A phenylalanine on a β-strand, with helical methionine and leucine side chains nearby, marks the binding site on the target, a putative quinol monooxygenase from Acholeplasma. The binder is a 124-residue nanobody. All structures and binding effects described here come from computation rather than measurement.

Target sequence: MNKFSLFGKFTVQEGKRDSMVEILLEAASSMKNLLECEIYLVNTSKDEPNTVYVYEVWSNENAHQESLTLE

Starting nanobody: QVQLQESGGGLVQAGGSLRLSCATSTHDLNSYTMAWFRQAPGKEREFVAVLIIGGLSTDYANSVKNRFTISRDNAKNTVYLQMNSLKPEDTAVYYCAAVRRVPIRLTPSEFVNWGQGTQVTVSS

Co-folded model of the target and the binder:
């Protein structure tokens, strides 16, 4: 039984990292209400001021796919 | 559901330029990640360019970097693809796509809303 995981790195325009993090944390908040979203992490590092990392783990790919239509 | 309609395709000589437009039905274009994909005959739909939510980031397929530019006009709720230095291998149907998320992958499966496409043909 395999989980569906995604890992992403985003390079944003200078000064825009907090805005990207805010958008991602809103998505994470919506996802915590879904049993199938097992992990949704947003990470930043002081050493990379224009970079955001996202790590997601879903019970299955279909659950992730269905989440894309959420408001 | 946001509705998307592409326009601006056509026939152009190699080395020429063309600008595609994607008219959207939303009043809040800033809340969408917008992308262009293309599909040549007998090939899978492939990523071309993306403009992440809020205009916070752009990215391009390696084959089009420095030749194509994605942009938007929020007042007109329209996304553009400026295509310069066109090559015969750019010949394809170009699709506009949208999703209300920051996509981890730049594949068609990450996008929810699609236009019907516009044909671009580049002659040698």
């Amino acid at each position: 039984m395999n989980k569906f995981s995604l890992f992403g790195k985003f390079t944003v325009q200078e000064g825009k990292r907090d805005s990207m993090v805010e958008i991602l944390l809103e998505a994470a908040s919506s996802m915590k209400n879904l049993l199938e979203c097992e992990i949704y992490l947003v990470n930043t590092s002081k050493d990379e001021p224009n970079t955001v990392y996202v790590y997601e783990v879903w019970s299955n790919e279909n659950a992730h796919q269905e989440s894309l239509t959420l408001e | 559901q946001v509705q998307l309609q592409e326009s601006g395709g056509g026939l152009v000589q190699a080395g020429g330029s063309l600008r595609l437009s994607c008219a959207t039905s939303t009043h809040d274009l800033n809340s969408y990640t917008m992308a262009w994909f293309r599909q040549a005959p007998g090939k899978e739909r492939e990523f071309v360019a993306v403009l992440i939510i809020g205009g916070l980031s752009t990215d391009y397929a390696n084959s089009v970097k420095n030749r194509f530019t994605i942009s938007r006009d929020n007042a007109k709720n329209t996304v553009y693809l400026q295509m310069n230095s066109l090559k015969p291998e750019d010949t394809a149907v170009y699709y506009c796509a949208a999703v209300r998320r920051v996509p981890i992958r730049l594949t068609p499966s990450e996008f929810v809303n699609w236009g019907q496409g516009t044909q671009v043909t580049v002659s040698s």

Numbering runs sequentially along each chain, not by an antibody scheme. Initially, the binder's CDR3 loop covers that phenylalanine, Phe10, and reaches target Leu6 and Leu68, while CDR2 lies against target Met20 and Ile23. Each mutant is made from, and compared with, the baseline: the best design so far.

## I104M+R105I

The I104M+R105I mutant loses predicted affinity. In CDR3, Met104 keeps most of isoleucine's packing, exchanging target Phe7 for Gly8. Ile105 still meets target Leu6 but cannot form arginine's salt bridge to Glu61. Either mutation could be responsible, and neither is kept.

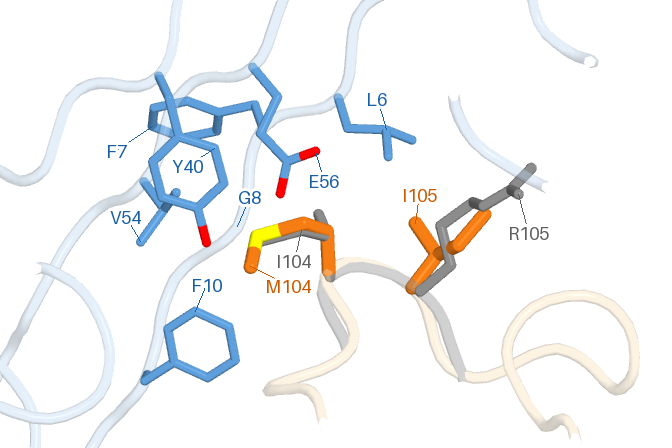
I104M+R105I, with old side chains in gray, new ones in orange and target residues, including Leu6 and Phe10, in blue. Here and below, any dashes link polar atoms that lie close in one sampled model; some don't hold up in repeat predictions, and the text doesn't count them.

## R105L+E110G

The binder is modified through R105L+E110G, and its computed affinity rises. Leu105 rests on target Leu6 and also gives up the Glu61 salt bridge, which therefore appears dispensable. Binder Glu110 only grazes target His64 and Leu68, so glycine has little contact to lose. The pair shares the credit and enters the baseline.

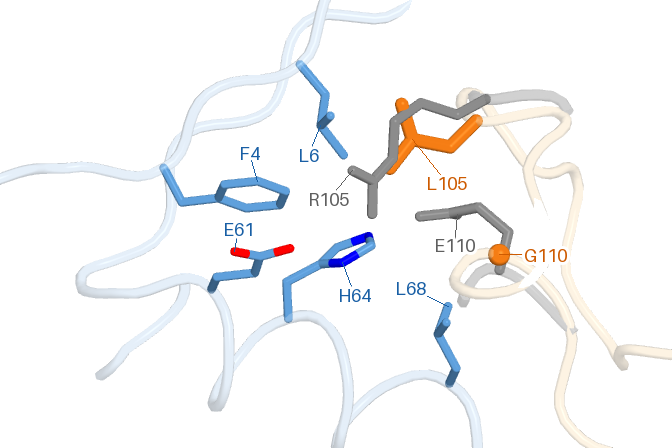
R105L+E110G beside target Leu6, Glu61, His64 and Leu68.

## R101N+V112I

The modelled grip of the R101N+V112I mutant loosens sharply. Asn101 preserves the hydrogen bond to the target's Ser67 backbone and adds one to Leu68, but loses arginine's packing against Met31. Ile112, like valine, covers target Leu68 and Thr69. The shorter reach at 101 is a plausible cause, though not isolated, and the baseline stands.

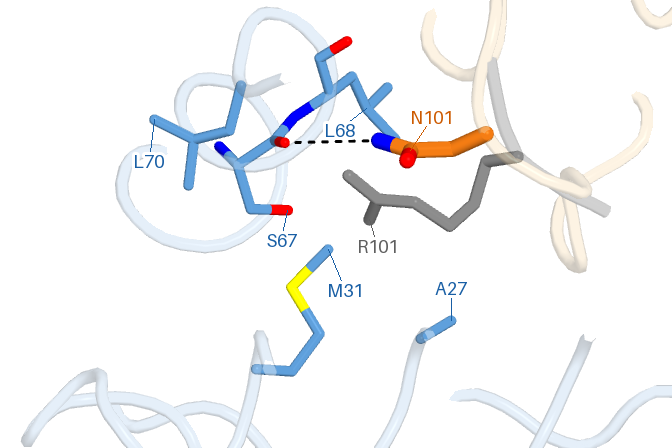
R101N near target Met31, Ser67 and Leu68.

## S109N

With S109N, predicted binding holds about steady. This CDR3 residue hydrogen-bonds to target Gln65 through its backbone both before and after, which probably explains why the swap matters little. Serine stays.

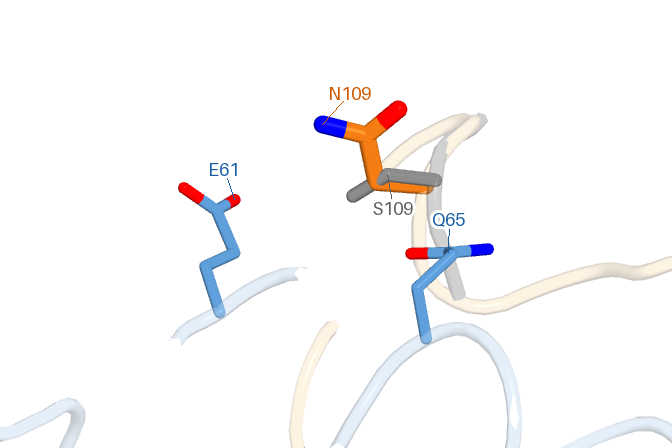
S109N with target Glu61 and Gln65.

## P103D+I104L

P103D+I104L is expected to make the binder less sticky. Binder Pro103 merely brushes target Phe10; aspartate gains a hydrogen bond to His64 but brings its negative charge close to target Glu56. Leu104 retains only Phe10 from isoleucine's broad patch of target strand contacts. Repulsion and lost packing may both contribute, and the pair is dropped.

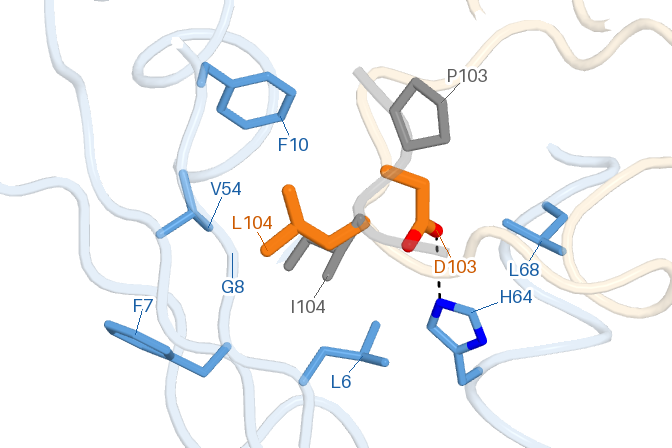
P103D+I104L among target Leu6, Phe10, Val54 and His64.

## R100K

The R100K mutant roughly keeps its predicted affinity. Lys100 forms a salt bridge with target Glu71, whereas arginine has no stable contact in this baseline, despite making that bridge in the starting model. The pairing seems too changeable to add much, and arginine remains.

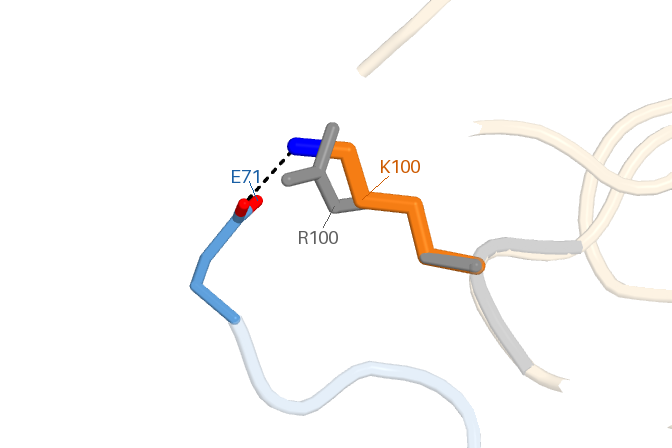
R100K next to target Glu71.

## I104S

When I104S modifies the binder, its computed affinity rises. Isoleucine lies against target Leu6, Phe7, Gly8, Phe10, Val54 and Glu56. Serine keeps only the Leu6 packing but hydrogen-bonds to Glu56, while binder Ile52 gains contact with Phe10. A hydroxyl probably suits the target's carboxylate better than a hydrocarbon does. Ser104 joins the baseline.

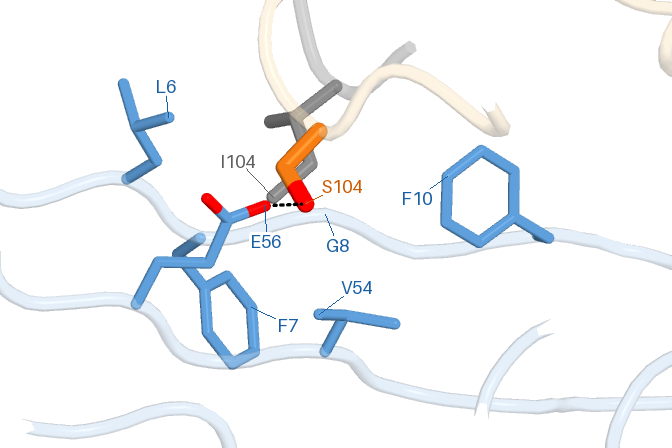
I104S with target Leu6, Phe10, Val54 and Glu56.

## L56V+P103V

The predicted grip of the L56V+P103V mutant loosens. In CDR2, Val56 maintains the backbone hydrogen bond with target Gln13 and the packing against Lys16 and Met20, but no longer reaches Ser19. Val103, like proline, hardly meets target Phe10. The shorter side chain at 56 may be the cost; neither mutation is retained.

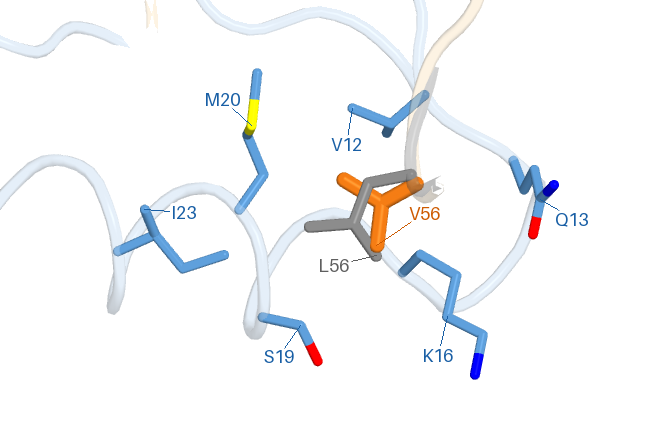
L56V beside target Gln13, Lys16, Ser19 and Met20.

## T58I

With T58I, modelled binding is essentially unchanged. Threonine at this CDR2 position skims target Thr11, and isoleucine adds only a glancing contact with Gln13, apparently burying too little surface to matter. Threonine stays.

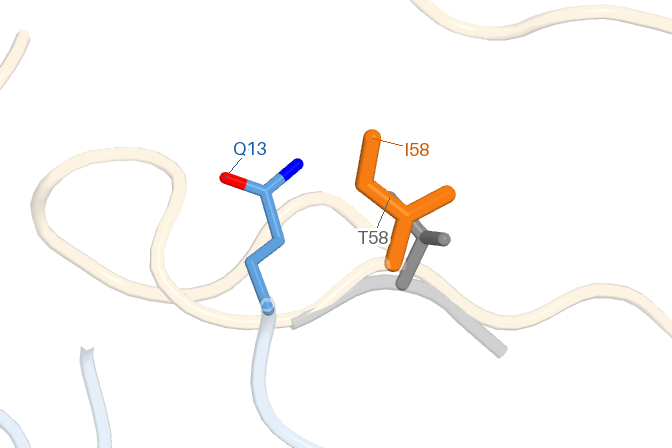
T58I near target Gln13.

## V102I+S104I

V102I+S104I renders the binder less sticky in the prediction. Ile102 adds target Ile23 to valine's contacts with Phe10, Met20 and Leu24. Ile104 recovers its broad packing but forfeits the hydrogen bond to target Glu56. Reversing the favorable I104S likely explains the decline, leaving the effect of Ile102 uncertain. The baseline is unchanged.

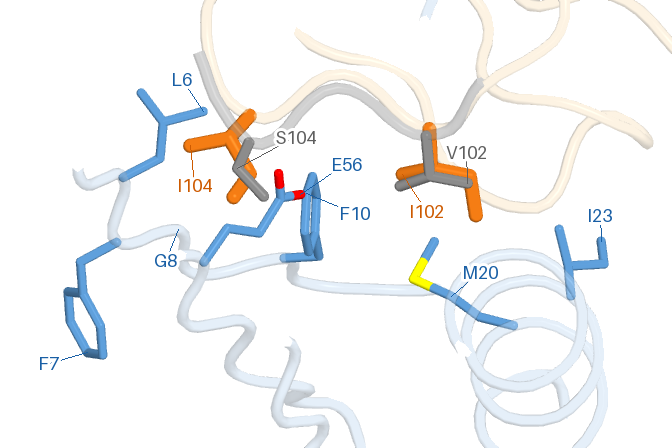
V102I+S104I among target Phe10, Met20, Ile23 and Glu56.

## G55L+R101T

The G55L+R101T mutant loses a great deal of predicted affinity. In the baseline, the Gly55 backbone hydrogen-bonds to target Gln13, and Arg101 engages target Met31, Ser67 and Leu68. The mutant cannot be placed reliably on the target, so there are no new contacts to explain the loss. Both mutations are discarded.

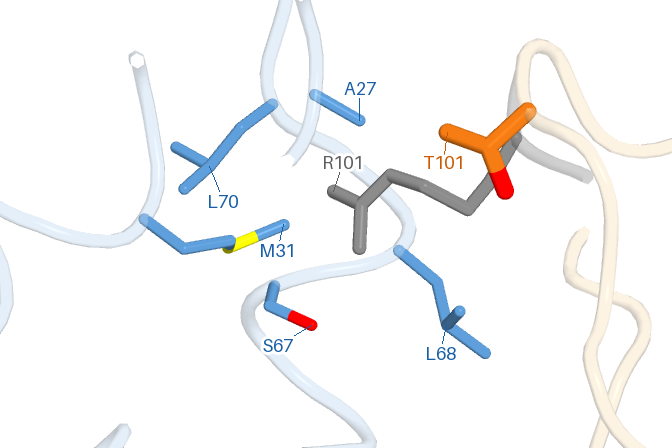
R101T with target Met31, Ser67 and Leu68.

## I52R+G110E

The binder is altered through I52R+G110E, and its expected affinity rises. Arg52 lies against target Phe10 and Met20 as isoleucine does, presumably using its hydrocarbon stem. Where glycine only grazes target Leu68, the restored Glu110 now packs against His64 and hydrogen-bonds to it. That contact may help, although the two effects cannot be separated. Both mutations enter the baseline.

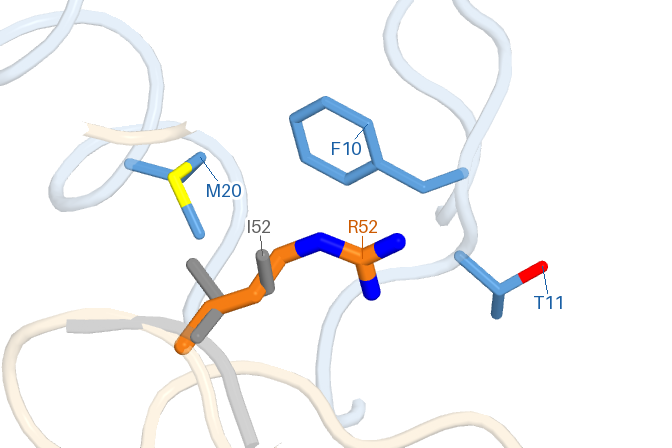
I52R beside target Phe10, Thr11 and Met20.

## G55Y+R101L

The computed grip of the G55Y+R101L mutant slackens greatly. Tyr55 makes a backbone hydrogen bond to target Gln13, which glycine only brushes in this baseline. Leu101 contacts target Leu68 but has no polar side chain to replace arginine's bond to the Ser67 backbone. Binder Ile53 also loses its packing against target Ile23. Either loss could matter, and the pair is set aside.

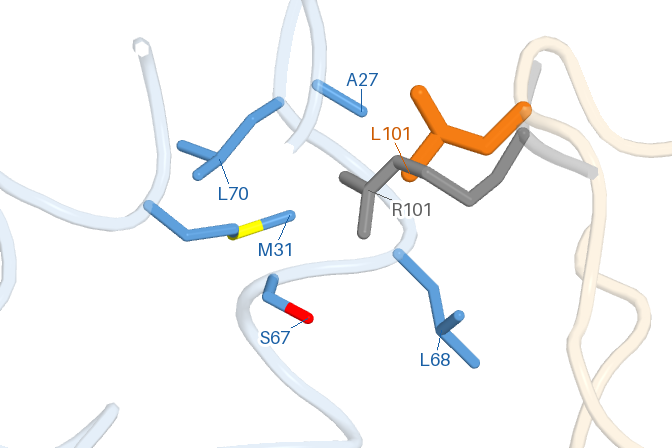
R101L near target Met31, Ser67 and Leu68.

## I53L

With I53L, predicted binding weakens severely. Isoleucine in this CDR2 position packs against target Ile23, which leucine scarcely touches, and binder Val102 loses target Met20. New hydrogen bonds from binder Thr58 and Asp59 to the target's Thr11 backbone do not compensate. Since the two side chains are isomers, the position of the branch probably matters. Isoleucine stays.

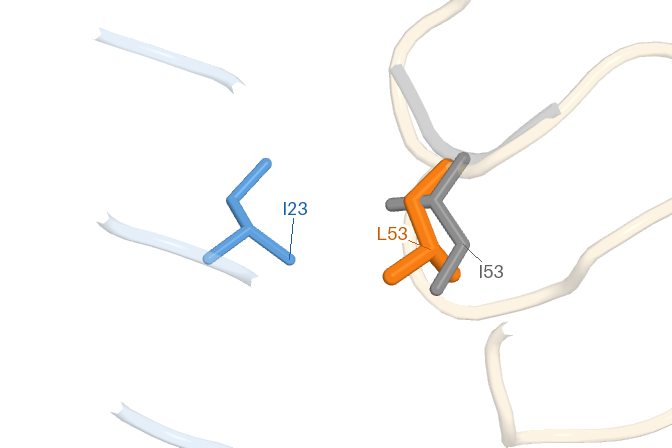
I53L next to target Ile23.

## R52G+S109G

R52G+S109G leaves the binder far less sticky in the model. Gly109 preserves the backbone bond to target Gln65, but Gly52 has no side chain to cover target Phe10 and Met20. Binder Ser57 also loses its bond to target Thr11. Lost packing and added loop flexibility may outweigh the new contacts made by binder Arg101, including a salt bridge to target Glu56. The baseline stands.

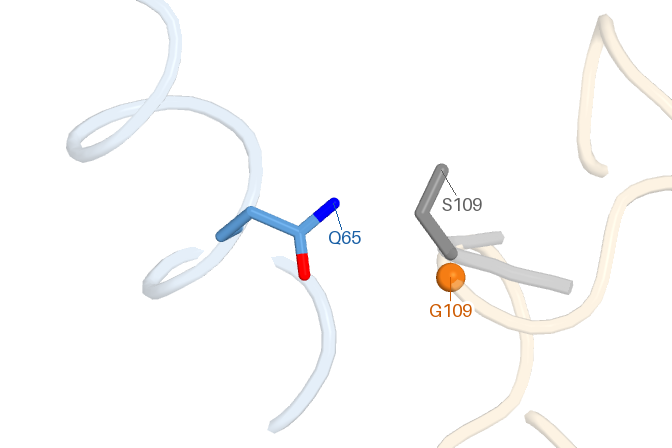
S109G with target Gln65.

## R52V+L56V

The R52V+L56V mutant suffers a large loss of predicted affinity. Val52 reaches target Met20 but not Phe10. Val56 keeps target Met20 and picks up Ile23, but gives up Lys16, Ser19 and the backbone bond with Gln13. Two shorter side chains seem to fit this surface poorly, and neither is kept.

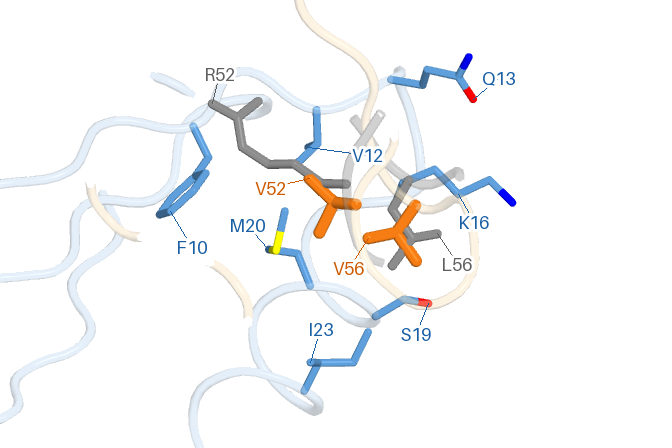
R52V+L56V among target Phe10, Gln13, Lys16, Met20 and Ile23.

## The resulting design

The best design carries I52R+I104S+R105L, with position 110 back at its original glutamate. It is predicted to bind far better than the starting nanobody, through a confidently modelled interface.

Final sequence: QVQLQESGGGLVQAGGSLRLSCATSTHDLNSYTMAWFRQAPGKEREFVAVLRIGGLSTDYANSVKNRFTISRDNAKNTVYLQMNSLKPEDTAVYYCAAVRRVPSLLTPSEFVNWGQGTQVTVSS

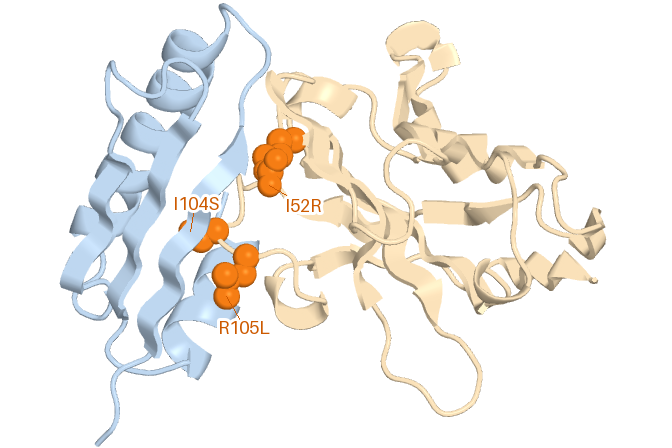
The whole final complex, with the target in pale blue, the binder in pale orange and side chains that differ from the start as orange spheres.

The predictions favor a binder that covers the target's Phe10, Met20 and Ile23 patch with well-fitted side chains: a long one such as arginine at 52, isoleucine at 53, leucine at 56 and valine at 102. Leu105 suits target Leu6, and Val112 covers target Leu68 and Thr69. Polar groups on the target call for polar partners: a small hydroxyl at binder 104 for Glu56, Arg101 for the Ser67 backbone and possibly Glu110 for His64. Binder positions 58, 100 and 109 tolerate the single mutations tried.

The predictions disfavor leucine at 53 and a bulky hydrophobic residue at 104. On the less direct evidence of double mutants, they also argue against shortening 52 or 56, replacing Gly55 or Arg101, and placing an acid at 103, near target Glu56.